# Mutating a nanobody against a Sinobacterium ribosomal subunit interface protein

The target was a ribosomal subunit interface protein from Sinobacterium, possibly just one domain of it. The site was a mostly helical surface mixing charged and hydrophobic side chains.

Target sequence: MQKQLQLVFNHVESSDGLKELAATLLEKIESLNSDITSCHIVFAAEPNHQFSVTIEMQAMHNAFESTATDADAYSALRQAFKKLNRILQDHSGKLRASRYDSEQPVVEEPYDTDQEEAVA

Starting nanobody: QVQLQESGGGLVQPGGSLRLSCAASGRTSSNDAMSWFRQAPGKEREFVATAVGGGGRTFYADSVQGRFTVSRDNAKNTVYLQMNSLKPEDTAVYYCAILVIDPNFDFERYWGQGTQVTVSS

Co-folded model of the target and the binder:
């Protein structure tokens, strides 16, 4: 199933390089996170030769957003995806920790080995 | 370290067809983007086509849209470029490239050595 990726260039000239990088970063984030169903990216020109990149993503039945700004649009795009991955990973970790707590053995065991291994 | 090996270049008449292949080895992933670029004498290297990972996304330069088809075999980590309706303007060295994204979302592009495509009467 091909996930929906939409790119908008607002006062920024589109380029095949940015489209390729965006699609590749999306593939990477999908390999690290589950249940991603859509991704909407806006590239915008900002004052002082800056570019902002905003990513809105539907994942795990929730909406997530990140924004980054840099003089280099490629760098802003990478930064926005990295922030978004951190947000998605934190959300996944909280979900796994909640499920793990309800399944904890009565006798005990440290939380170290089972809680984090559900992440691919 | 990623190694790329192109093959399939040659001399062809206008209107003819060629199929290029490029196999990647080393630290790669089926989610990486594999791409074709080309460089004609005296010109800058230009994007031709890309096949992004397991999602099946492909992109083409306007100048080749409808004539070229990029595809990949993820099991062999190989990308192909089927070039149809070739024109003299397609004459160039064609480079295979792979765009690799690490877990920190840093990216790096690796290049092959290129294969010559010549379209001439």

All structures and binding effects here were predicted computationally, and none is an experimental result. Numbering runs sequentially along each chain rather than following an antibody scheme. Each nanobody mutant was built from and compared with the current lead, initially the starting design.

## Mutant 1

Leu99Pro + Ile101Leu sharply decreased predicted affinity. These CDR3 residues had covered target Glu20, Leu21, Thr24, Leu25 and Lys28, and the mutant could not be placed reliably. Proline may have distorted the loop, although its effect was not separated from the leucine's.

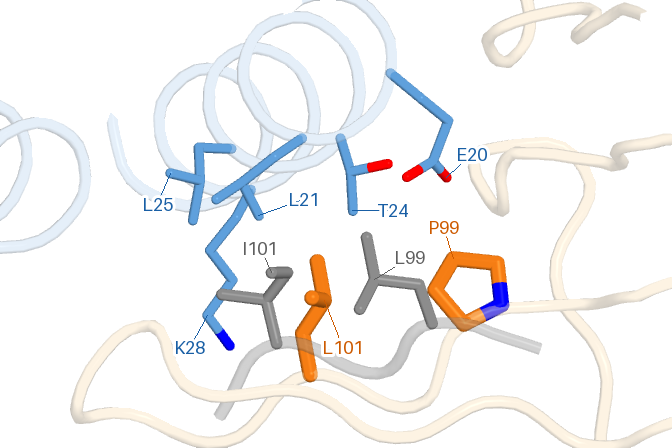
Leu99Pro + Ile101Leu, with old side chains gray, new ones orange, and target Glu20, Leu21, Thr24, Leu25 and Lys28 blue. These views use one predicted model apiece and draw its polar contacts as dashes; the text follows the consensus of the predictions, so the two can differ.

## Mutant 2

Asn31Ser + Gly54Ser + Arg109Tyr left predicted affinity about unchanged and was not kept. Binder Ser31 added contact with target Lys28, while binder Ser54 stayed peripheral. Position 109 traded its salt bridge to target Glu20 for a hydrogen bond, so that carboxylate still had a partner.

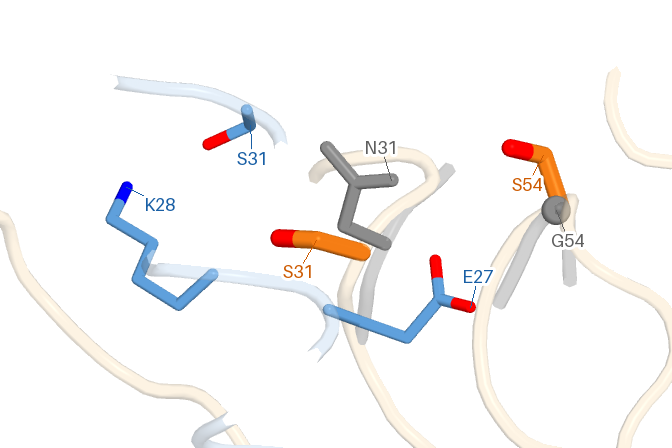
Asn31Ser + Gly54Ser near target Glu27, Lys28 and Ser31.

## Mutant 3

Ile101Val + Arg109Tyr came out ahead in the prediction and became the current lead. The smaller valine still lay against target Thr24, Leu25 and Lys28 and added a backbone hydrogen bond to that lysine, perhaps by letting CDR3 settle closer. The tyrosine both rested against target Glu20 and hydrogen-bonded to it. Neither mutation was tested alone.

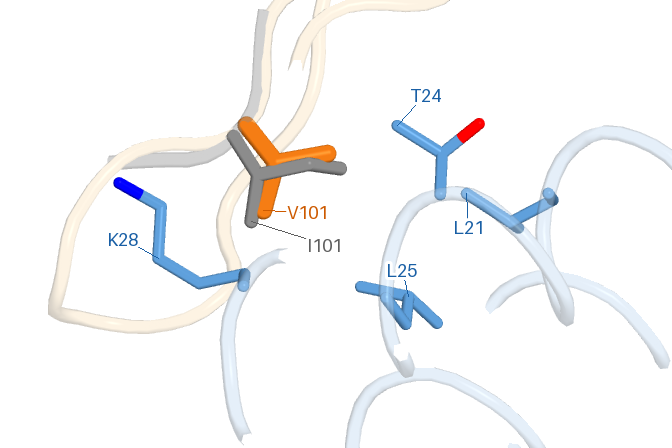
Ile101Val beside target Leu21, Thr24, Leu25 and Lys28.

## Mutant 4

Gly55Leu + Arg57Ile + Phe105Leu was predicted to impair binding severely. In CDR2, Leu55 remained marginal, and Ile57 touched target Ala23 in place of the salt bridge to target Glu27. In CDR3, Leu105 no longer reached target Leu32 or Asn85. Lost charge pairing and lost bulk could both have contributed.

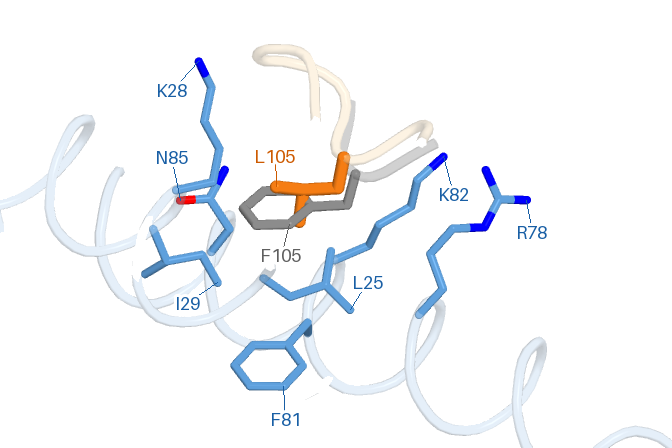
Phe105Leu among target Leu25, Lys28, Ile29, Phe81, Lys82 and Asn85.

## Mutant 5

Asn31Asp + Phe107Ile came out far behind in the prediction. The aspartate gained a hydrogen bond to target Ser31, but the isoleucine lacked the ring's contact with target Tyr74. Binder Thr50 also lost its hydrogen bond to target Glu20, suggesting that the disturbance spread.

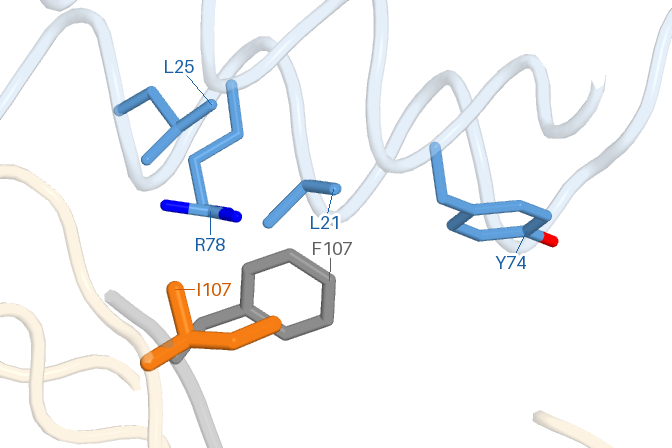
Phe107Ile near target Leu21, Leu25, Tyr74 and Arg78.

## Mutant 6

With Phe105Val + Phe107Tyr, predicted affinity decreased steeply. Binder Phe105 had spanned two helical stretches; valine kept target Phe81, Lys82 and Asn85 but lost Leu25, Lys28, Ile29 and Leu32. It was probably too short to bridge them. The new tyrosine also gave up contact with target Tyr74.

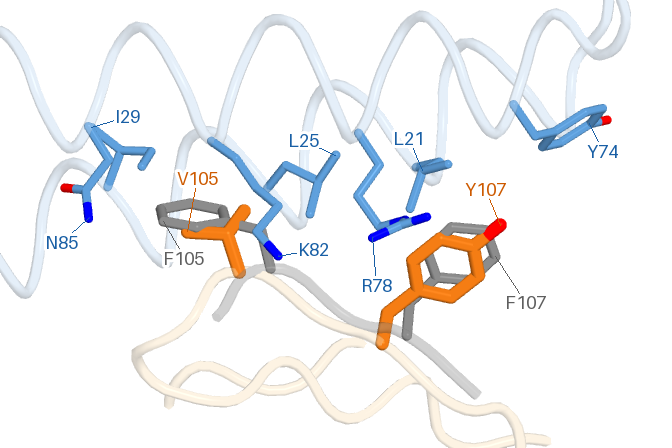
Phe105Val + Phe107Tyr with target Leu21, Leu25, Ile29, Tyr74, Arg78 and Lys82.

## Mutant 7

Phe105Val + Asp106Ser was predicted to impair binding greatly. This time valine found no stable contact, and serine could not replace the aspartate's salt bridge to target Arg78. The nanobody shifted, plausibly because two neighboring CDR3 anchors went together.

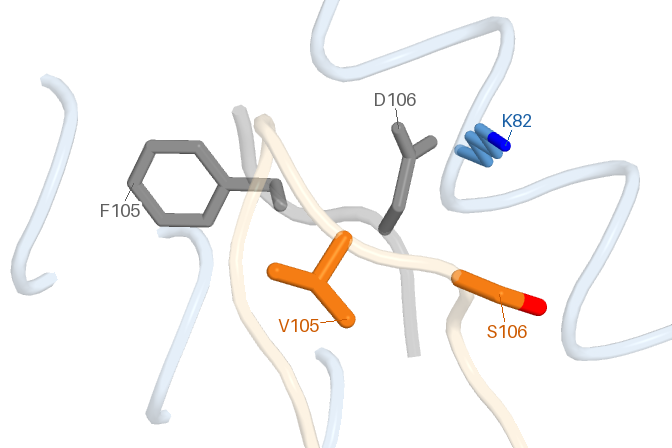
Phe105Val + Asp106Ser near target Lys82, with the old binder overlaid on the new pose.

## Mutant 8

Asn31Thr + Val100Arg + Phe107Tyr increased predicted affinity, and all three mutations entered the current lead. Where asparagine had only grazed the surface, CDR1's Thr31 nestled against target Glu27 and Lys28 and hydrogen-bonded to the lysine. Threonine's combination of methyl and hydroxyl may suit that spot. Binder Arg100 made no lasting contact, and Tyr107 kept target Leu21 while losing Tyr74 and Arg78. The contacts pointed toward threonine, but its contribution was not isolated.

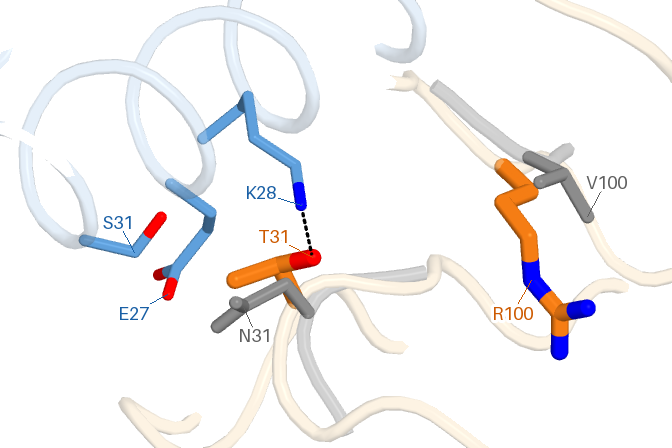
Asn31Thr + Val100Arg with target Glu27, Lys28 and Ser31.

## Mutant 9

Ser29Arg + Arg57Asp + Tyr107Phe finished far behind in the prediction. Binder Arg57 had lain along target Leu26 and paired with Glu27; aspartate did neither and may have been repelled by the glutamate. Binder Arg29 found no partner, and Thr31 lost its contacts. Phe107 regained target Tyr74 and Arg78 without rescuing the mutant.

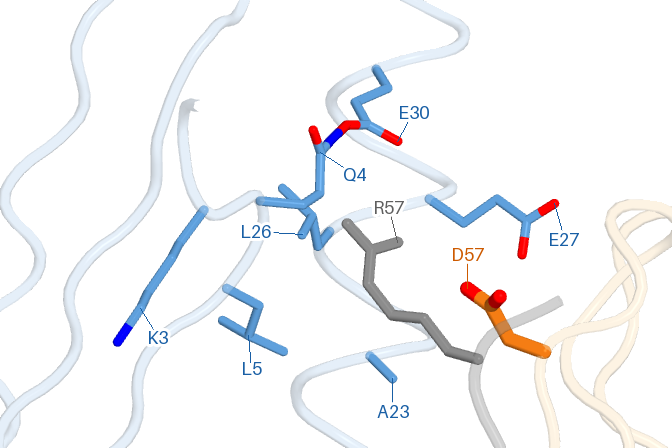
Arg57Asp near target Ala23, Leu26, Glu27 and Glu30.

## Mutant 10

Ser35His + Tyr107Val produced a large decrease in predicted affinity. The serine had hydrogen-bonded to target Glu20, and the tyrosine had covered target Leu21. No dependable pose emerged, so crowding by histidine and a gap left by valine were only possible explanations.

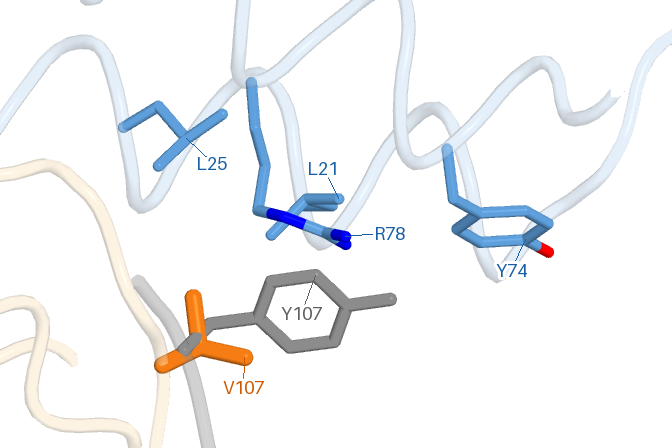
Tyr107Val with target Leu21, Leu25, Tyr74 and Arg78.

## Mutant 11

Phe59Ser + Phe105Gly was predicted to impair binding. Having no side chain, glycine surrendered nearly all of position 105's contacts. The nanobody adopted a different pose, in which Ser59 hydrogen-bonded to target Glu20 instead of touching target Ala23. The contacts did not explain why the penalty was milder than in the Val105 mutants.

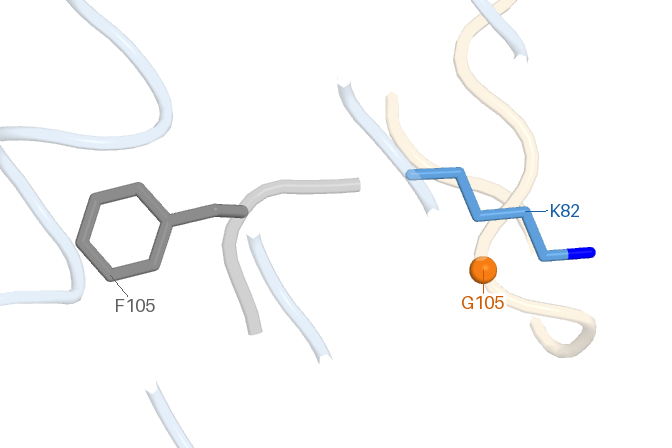
Phe105Gly near target Lys82, with the old binder superimposed on the new pose.

## Mutant 12

Thr31Ser + Val101Ile + Asn104Asp came out behind in the prediction. Binder positions 31 and 101 each lost a hydrogen bond to target Lys28, while Asp104 stayed at the fringe. A looser hold on that lysine seemed the likeliest cause.

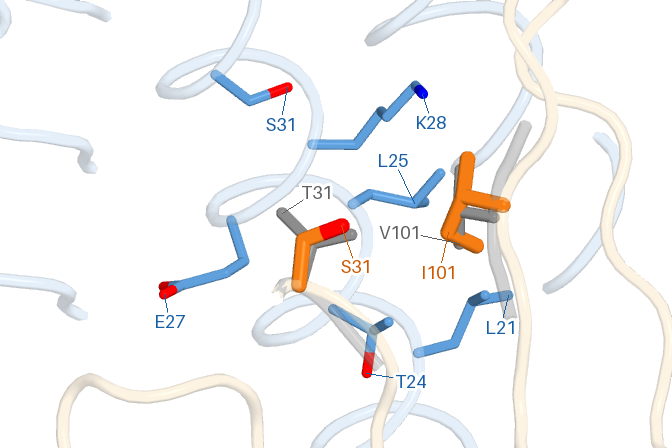
Thr31Ser + Val101Ile beside target Thr24, Leu25, Glu27 and Lys28.

## Mutant 13

With Thr31Ser + Ala33Gly, predicted affinity decreased. Serine again kept target Glu27 but let go of Lys28, and glycine lost alanine's contact with target Glu20. Each mutation removed a methyl group from CDR1, which may have loosened its fit.

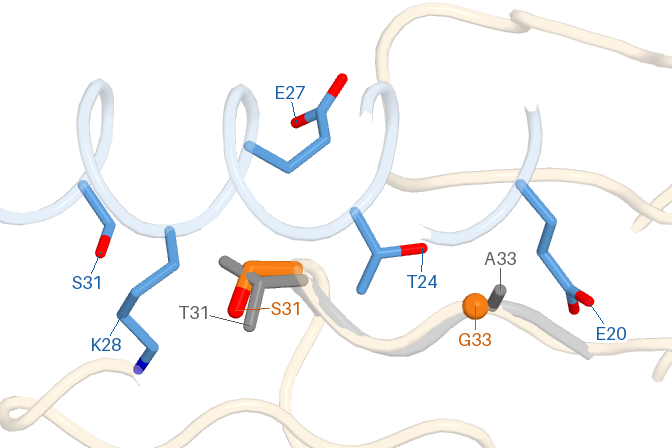
Thr31Ser + Ala33Gly with target Glu20, Thr24, Glu27 and Lys28.

## Mutant 14

Gly56Ile + Pro103Leu + Tyr109Glu fell behind in the prediction. The isoleucine reached target Gln2 and the leucine reached target Leu32, but binder positions 109 and 50 both lost hydrogen bonds to target Glu20. Bringing another carboxylate near that acid probably outweighed the added packing.

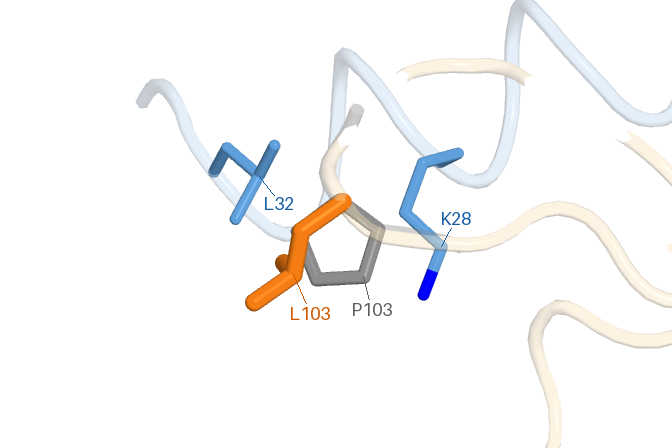
Pro103Leu beside target Lys28 and Leu32.

## Mutant 15

Ser35Gln + Arg57Gln strongly decreased predicted affinity. Binder Gln35 preserved the hydrogen bond to target Glu20, but neutral Gln57 lost both target Leu26 and the Glu27 salt bridge. Binder Thr31 disengaged, as in mutant 9, hinting that the arginine also helped seat CDR1.

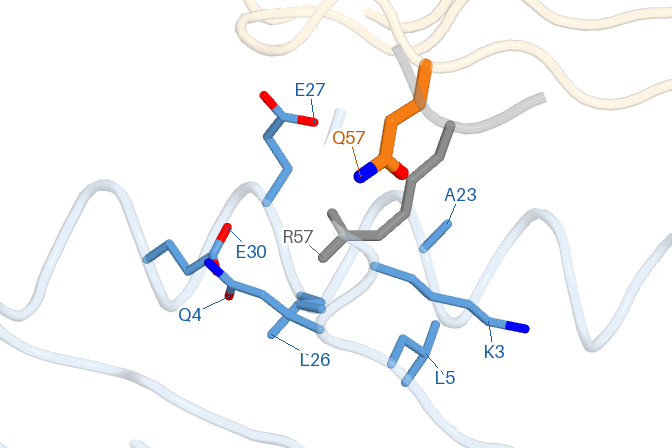
Arg57Gln near target Ala23, Leu26, Glu27 and Glu30.

## Mutant 16

Pro103Leu + Tyr109Asp was predicted to impair binding. Leucine again met target Leu32, while aspartate left target Glu20 for a salt bridge with target Arg78. The pose shifted and binder Thr31 lost its contacts, so the new ion pair may have come at the expense of the existing fit.

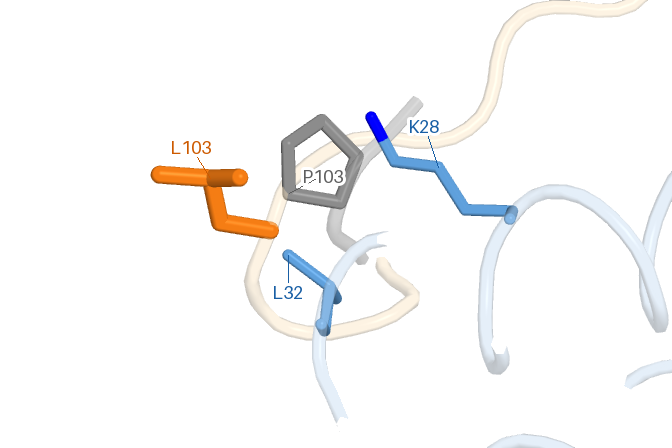
Pro103Leu with target Lys28 and Leu32.

## Mutant 17

Phe59Thr + Tyr109Phe came out far behind in the prediction. Threonine did not reach target Ala23 as the CDR2 ring had. Without a hydroxyl, binder Phe109 could not keep the hydrogen bond to target Glu20 and only brushed it. Either loss might have dominated.

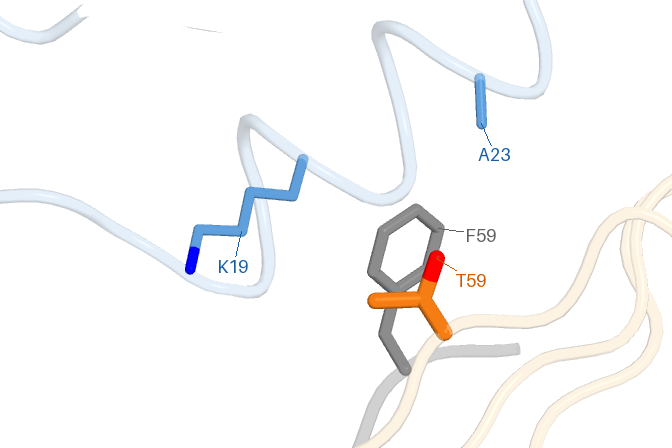
Phe59Thr near target Lys19 and Ala23.

## Mutant 18

Ala33Gly + Tyr109Arg finished roughly level in the prediction, and the current lead stayed. Arginine restored the salt bridge to target Glu20, possibly offsetting that residue's lost contacts with binder positions 33 and 50. Glycine's tolerance here hinted that Thr31Ser was the costlier half of mutant 13.

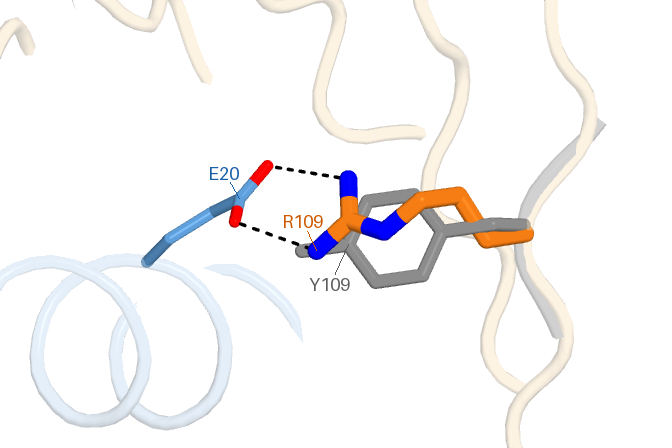
Tyr109Arg beside target Glu20.

## The final design and what the target wants

The best design overall was mutant 8, which came out ahead of the start in the prediction and carried Asn31Thr + Val100Arg + Ile101Val + Phe107Tyr + Arg109Tyr.

Final nanobody: QVQLQESGGGLVQPGGSLRLSCAASGRTSSTDAMSWFRQAPGKEREFVATAVGGGGRTFYADSVQGRFTVSRDNAKNTVYLQMNSLKPEDTAVYYCAILRVDPNFDYEYYWGQGTQVTVSS

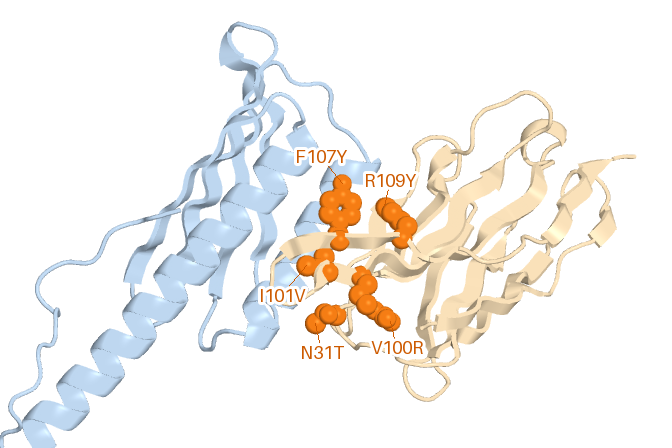
The final complex, with the target pale blue, the binder pale orange, and side chains that differ from the start as orange spheres.

The predictions favored a large hydrophobic anchor supported by well-placed polar partners, though every mutant combined changes, so individual preferences remain inferences. Binder Phe105 bridged the helical surface around target Leu25, Ile29 and Phe81, backed by binder Leu99 and an aromatic ring at 107. Binder Arg57 paired with target Glu27, and binder Asp106 with target Arg78. Target Glu20 was best served by hydrogen-bond donors: binder Ser35, Thr50, and tyrosine or arginine at 109. The small, branched binder residues Thr31 and Val101 held target Lys28.

The predictions disfavored mutants that shrank binder Phe105 or Phe59, removed the positive charge at 57 or the ring at 107, put proline at 99, or placed an acid or phenylalanine at 109. Extra contacts at the rim did not make up for such changes.